# Exploring a minibinder against antibiotic biosynthesis monooxygenase

The target is antibiotic biosynthesis monooxygenase from Actinomycetota.

Target sequence: MPSVVKINVLTVPAEQRETLEKRFASRAGVVENSDGFEWFELLRPVDGTDNYLVYTRWRDEAAFQAWMEGPMKQAHQGGGDRPRPAASDSSVWTFEVLQQTGPKTDS

Starting minibinder: SERHAERFVQLILSMNPSQIRFMTPFIIAFLEYLVRDPSVSKEKTRELIRRVINNPNTPEGLREYAREILASV

Computed backbone of the complex, before any changes:
């Protein structure tokens, strides 16, 4: 099964950019301790788009769903419905990883 | 600071439901930090938490958690 990428696409007004960046910089540990987590990047737009991207990569869809729902289950049981496949929101993107290459590591 | 806290709440309130659901772990971490931040008055903290609670787009689980935090302030 290919890894899954989930991206939250945020239109951030200029006056809120510093705040967004500080909050993500100060919240190490929110994502990297979750089972199945692979990679996180906060991307500031420079050229080609005006949107920030909150990039996350997971072993599979279930790992992402567990991370997204985990704090609510731990803190308090919401009486909400189980997530069901629904029409995707254009502001949250999902991809499968077809090819992935990293730098060589000498160990 | 109170201004950064206000601005982050404004950003949350601008998100659609799928974006807020995605951001829930970050929002919970923010609320926990906000309650302990000495640079923000308790009155302002309560106001900001109430805005998250009252937002129609807030998932019910997050809303219930925010109510619990509010009661501790």
């Amino acid at each position: 099964m290919p890894s899954v990428v989930k991206i939250n696409v945020l239109t951030v007004p200029a006056e809120q950019r510093e705040t967004l960046e500080k909050r993500f910089a100060s919240r190490a540990g929110v994502v990297e301790n979750s089972d199945g987590f692979e990679w996180f990047e906060l991307l500031r737009p420079v050229d080609g788009t005006d949107n920030y991207l909150v990039y996350t990569r997971w072993r599979d869809e279930a790992a992402f769903q567990a991370w997204m729902e985990g704090p609510m289950k731990q803190a308090h049981q919401g009486g909400g419905d189980r997530p069901r496949p629904a029409a995707s929101d254009s502001s949250v993107w999902t991809f499968e990883v077809l090819q992935q290459t990293g730098p060589k590591t000498d160990s | 600071s109170e201004r950064h806290a206000e601005r982050f709440v404004q950003l949350i309130l601008s998100m659609n439901p799928s974006q807020i659901r995605f951001m829930t772990p970050f929002i919970i971490a923010f609320l926990e930090y906000l309650v302990r931040d000495p640079s923000v008055s308790k009155e302002k903290t309560r106001e900001l938490i109430r805005r998250v609670i009252n937002n129609p787009n807030t998932p019910e689980g997050l809303r219930e958690y925010a109510r619990e935090i509010l009661a501790s302030v």

All structures and binding outcomes here come from computation rather than measurement.

## Helix 1 and the start of helix 2

What happens when the binder takes H4E and S18E together?

Result: The mutant is predicted to bind more weakly than the starting design. Binder His4 originally touches target Glu18 and hydrogen-bonds to Thr19, while binder Ser18 grazes target Asp89 and Val92. Both new glutamates may meet repulsion from acidic neighbors, but the mutant's placement is uncertain and their effects cannot be separated.

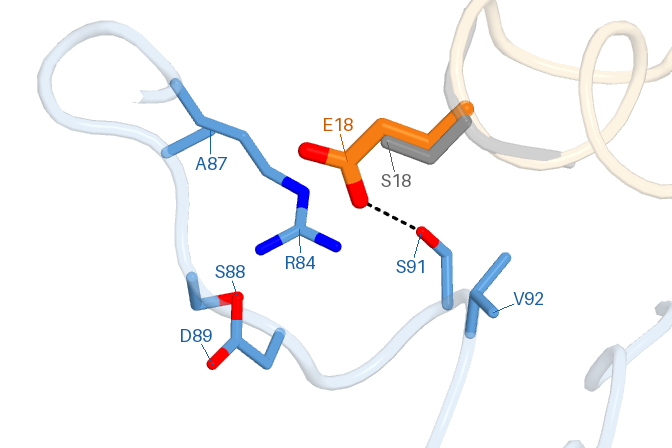
S18E near target Asp89, Ser91 and Val92, with the old side chain gray, the new one orange and target residues blue. Each close-up shows one of several predicted models, with close polar atoms joined by dashes; the text follows the consensus of the predictions, so the two can differ.

What does A5W do in helix 1?

Result: It is predicted to be neutral and is not kept. Unlike alanine, the tryptophan reaches target Arg23, and binder Phe26 picks up target Arg27. Lost contacts with target Glu18 and Ile7 may offset these gains.

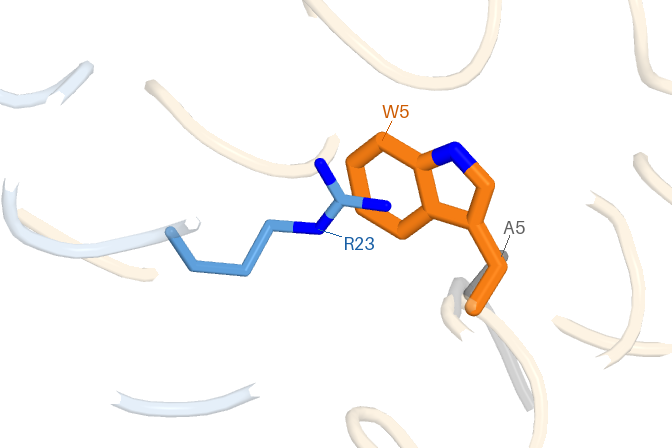
A5W beside target Arg23.

How does Q19G fare in helix 2?

Result: This mutant is expected to be a far weaker binder. Binder Gln19 rests against target Asn8 and Ser91 and hydrogen-bonds to the Val9 backbone. Glycine removes that side chain and may also loosen the helix; no reliable complex emerges.

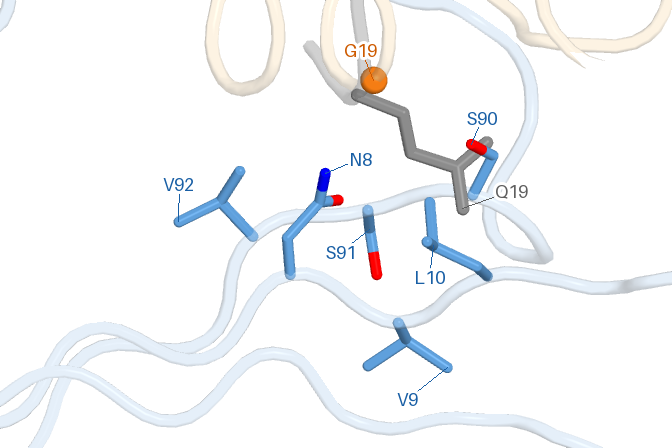
Q19G with target Asn8, Val9 and Ser91.

What is the effect of R21Y?

Result: The substitution is predicted to be deleterious. Binder Arg21 lies against target Met68 and forms a salt bridge with Glu69. An uncharged tyrosine cannot keep that pairing, a plausible cause, although its own contacts are unresolved.

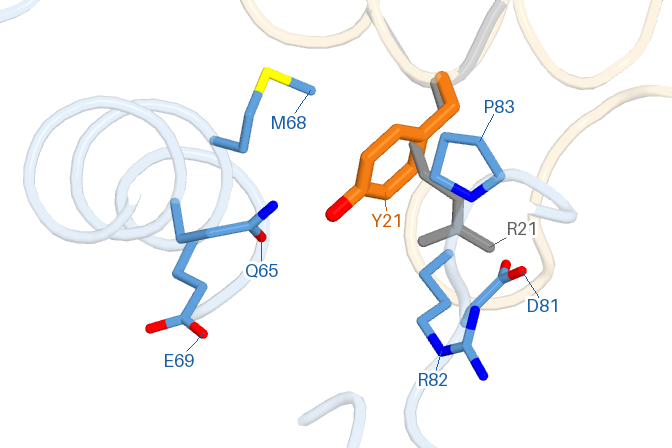
R21Y with target Met68, Glu69 and Asp81.

## Along helix 2 and neighboring helix 1

Does F30W change predicted binding?

Result: Binding is expected to stay about the same, so the starting design remains the best so far. Either ring leans on target Arg23, suggesting that extra bulk adds little. A new hydrogen bond from binder Arg7 to the target Glu15 backbone brings no evident advantage.

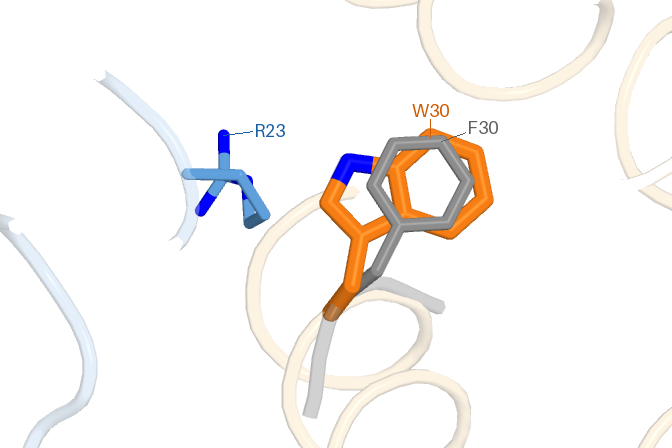
F30W beside target Arg23.

What about Q10Y combined with F22R?

Result: The pair is predicted to be strongly deleterious. Binder Gln10 only brushes target Gln16, whereas binder Phe22 nestles among target Lys6, Ile7, Asn8, Val54 and Phe64. Putting a charge in that largely nonpolar pocket is the likelier problem, but the mutant has no dependable placement and Q10Y may contribute.

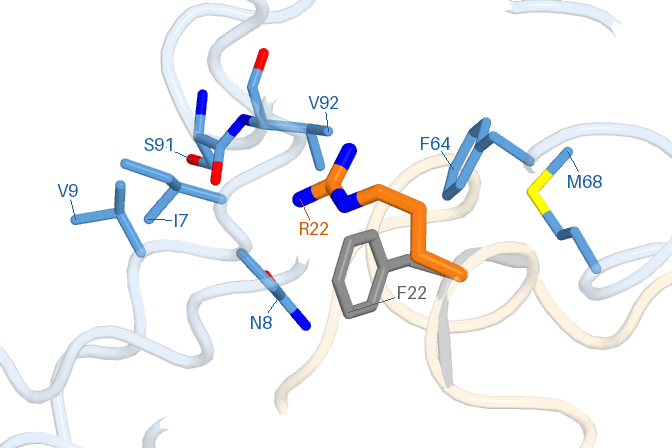
F22R laid onto the earlier design's pose, with target Ile7, Asn8 and Phe64.

How do F22L and M23R behave together?

Result: The mutant is predicted to bind much more weakly. Leucine may underfill the pocket that binder Phe22 occupies, and arginine brings charge where binder Met23 meets target Phe24. Either could be responsible, and the new contacts cannot be established.

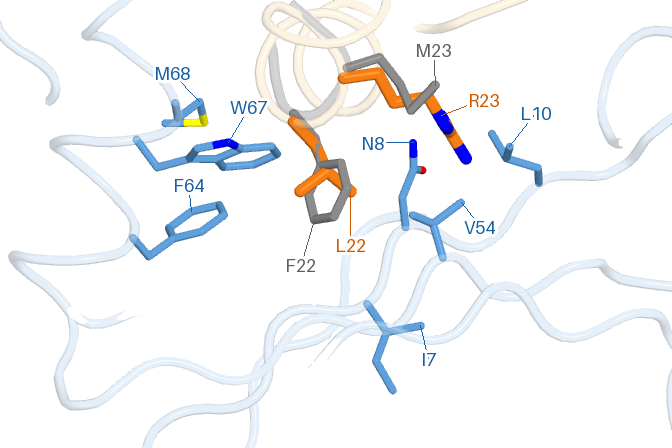
F22L and M23R laid onto the earlier design's pose, with target Asn8, Val54 and Phe64.

And F22N on its own?

Result: A far weaker binder is expected, with no convincing bound arrangement. This mutant isolates binder position 22. Small, polar asparagine probably cannot replace an aromatic ring against target Ile7, Val54 and Phe64.

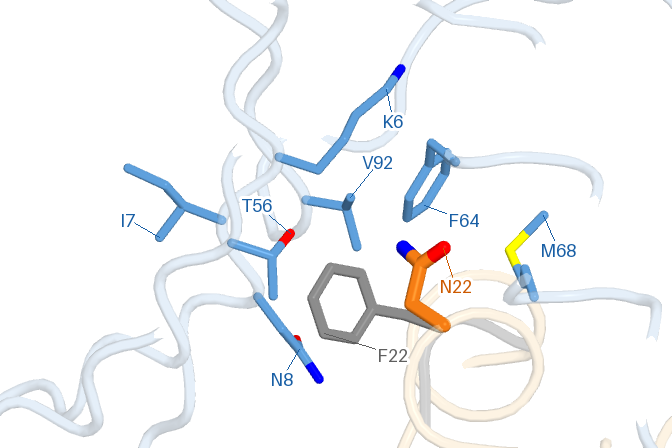
F22N laid onto the earlier design's pose, with target Ile7, Asn8 and Phe64.

What follows from pairing H4E with P25G?

Result: Weaker binding is predicted. Binder Pro25 sits against target Trp67, Met68 and Pro71, using a ring that glycine lacks. H4E again places an acid near target Glu18. The mutant's geometry is uncertain, and neither substitution can be blamed alone.

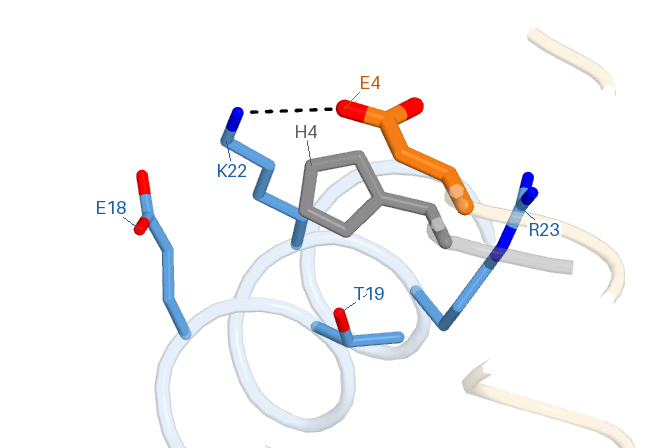
H4E with target Glu18, Thr19 and Lys22.

## Across helices 1, 2 and 4

How does the binder respond to R7Y?

Result: The change is predicted to be neutral and is set aside. Binder Arg7 contacts target Thr19, and tyrosine extends that reach to Glu15 and Gln16. Meanwhile binder Asn16 loses its hydrogen bond to target Asp89, and binder Phe22 loses target Ile7, perhaps cancelling any benefit.

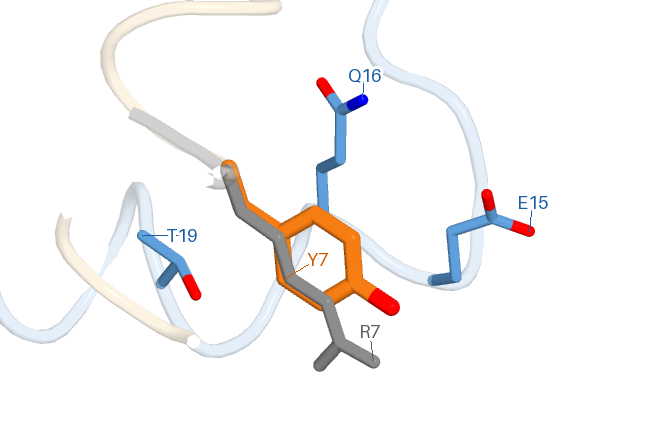
R7Y with target Glu15, Gln16 and Thr19.

What do F22W and Y65A do together?

Result: The mutant is predicted to bind more tightly and becomes the best design so far. Binder Trp22 keeps the phenylalanine's contacts and adds target Thr56 and Val92, while binder Gln19 gains a backbone hydrogen bond to target Asn8. In helix 4, Ala65 gives up the tyrosine's contact with target Ala75. Fuller occupation of the pocket is a reasonable explanation, though Y65A may share the credit.

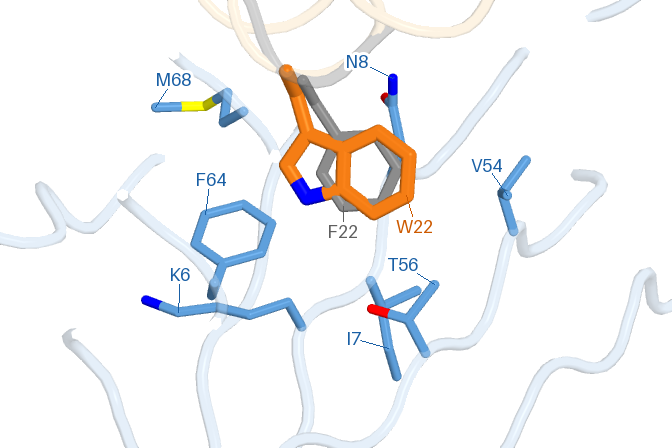
F22W among target Ile7, Val54, Thr56 and Phe64.

With those two in place, what does Q10N do?

Result: It is predicted to be beneficial and is carried forward. Both amides only skim target Gln16, so local contacts do not explain the gain. Farther away, binder Glu64 and Ala65 meet target Lys73, while binder Ile28 loses target Met72.

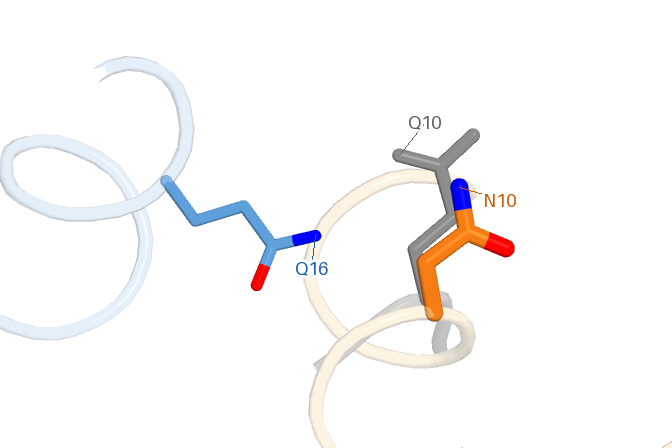
Q10N beside target Gln16.

How does the neighboring L11V fare?

Result: This mutant is expected to be a much weaker binder than the best design so far. Binder Leu11 presses against target Leu20. Valine is shorter and less suited to helices, so it may compromise both reach and shape, though the mutant cannot be placed reliably.

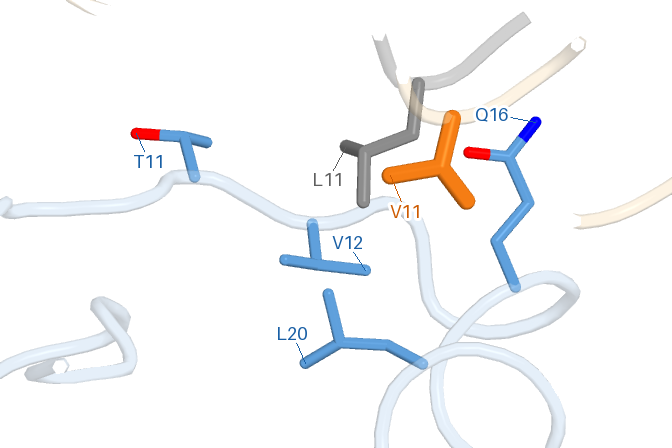
L11V with target Val12, Gln16 and Leu20.

## Around target Pro71 and Met72

What comes of I28W in helix 2?

Result: The mutant is predicted to bind more weakly, so binder Ile28 stays. Tryptophan preserves the contact with target Pro71, but binder Glu64, Ala65 and Glu68 all lose target Lys73. The bulky ring may shift how helix 4 meets this loop.

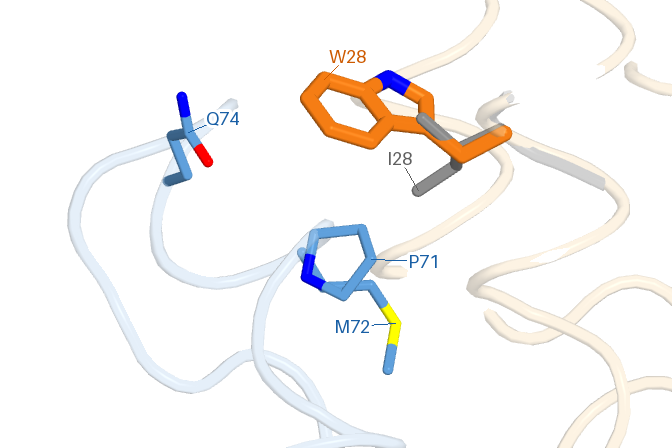
I28W with target Pro71, Met72 and Gln74.

What is the effect of T24A?

Result: A stronger binder is expected, and the substitution is kept. Alanine touches target Met72 as threonine does, and binder Ile28 and Pro59 now join it, suggesting that the smaller side chain makes room. Binder Gln19 also gains a hydrogen bond to target Asn8, while binder Phe8 loses target Thr19.

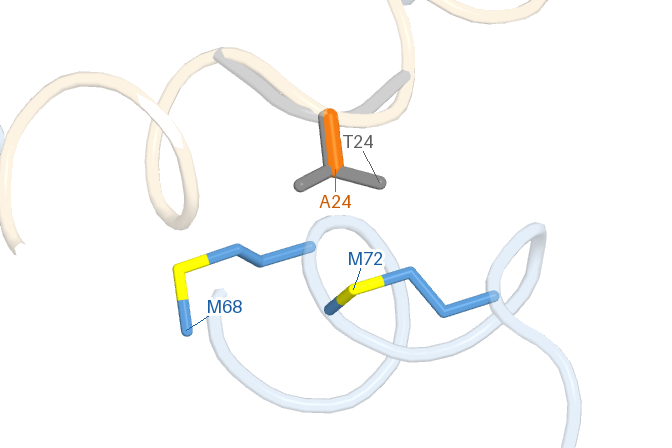
T24A with target Met68 and Met72.

How does L62I fare in helix 4?

Result: It is predicted to be strongly deleterious and is dropped. Binder Leu62 contacts target Met72. Isoleucine branches closer to the backbone, which may disturb that fit or the helix itself, but no trustworthy arrangement is available to tell.

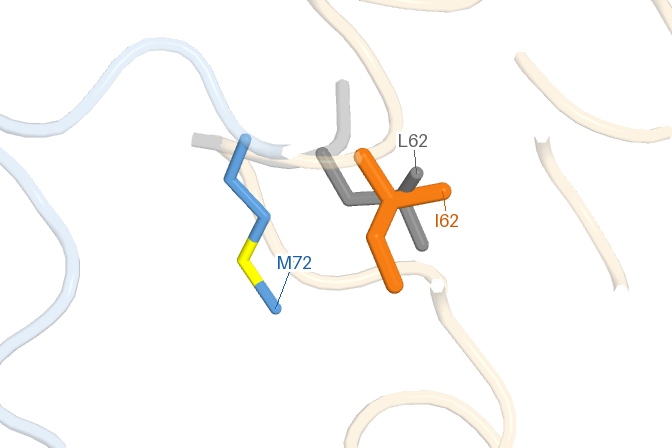
L62I beside target Met72.

## The whole interface

The best design overall carries Q10N, F22W, T24A and Y65A. It is predicted to bind far more tightly than the start, with a confidently modelled interface.

Final sequence: SERHAERFVNLILSMNPSQIRWMAPFIIAFLEYLVRDPSVSKEKTRELIRRVINNPNTPEGLREAAREILASV

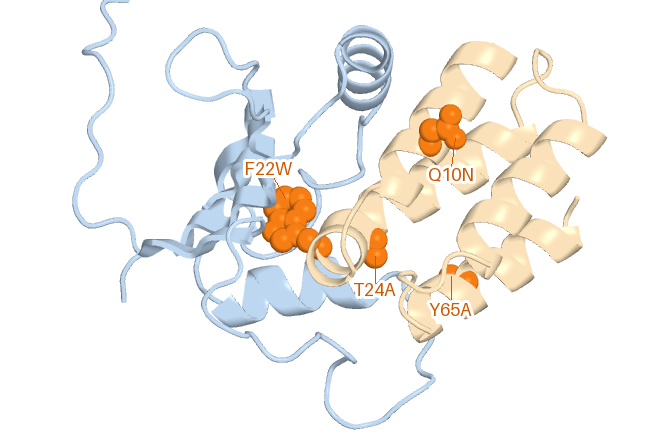
The final complex, with the target pale blue, the binder pale orange and side chains that differ from the start as orange spheres.

What does this target want from a binder?

The predictions favor an interface built around binder helix 2. Position 22 suits a large aromatic residue, tryptophan in the best design, facing target Ile7, Val54 and Phe64. Binder Gln19 supplies hydrogen bonds to target Asn8 and Val9, and binder Arg21 offers positive charge to target Glu69 and Asp81.

Around these, the predictions favor closely fitted nonpolar side chains: binder Leu11 against target Leu20, and a small Ala24 with Ile28 and Leu62 around target Met72. Binder Met23 and Pro25 look worth keeping, though each is changed only alongside another substitution. Asparagine is preferred to glutamine at binder position 10, for unclear reasons.

The predictions argue against small polar residues at binder position 22, glycine at 19, tyrosine at 21, tryptophan at 28, and beta-branched replacements for the leucines at 11 and 62. Paired substitutions also cast doubt on arginine at 22 or 23 and glutamate at 4 or 18. Larger aromatic residues at 5, 7 and 30 bring no predicted gain.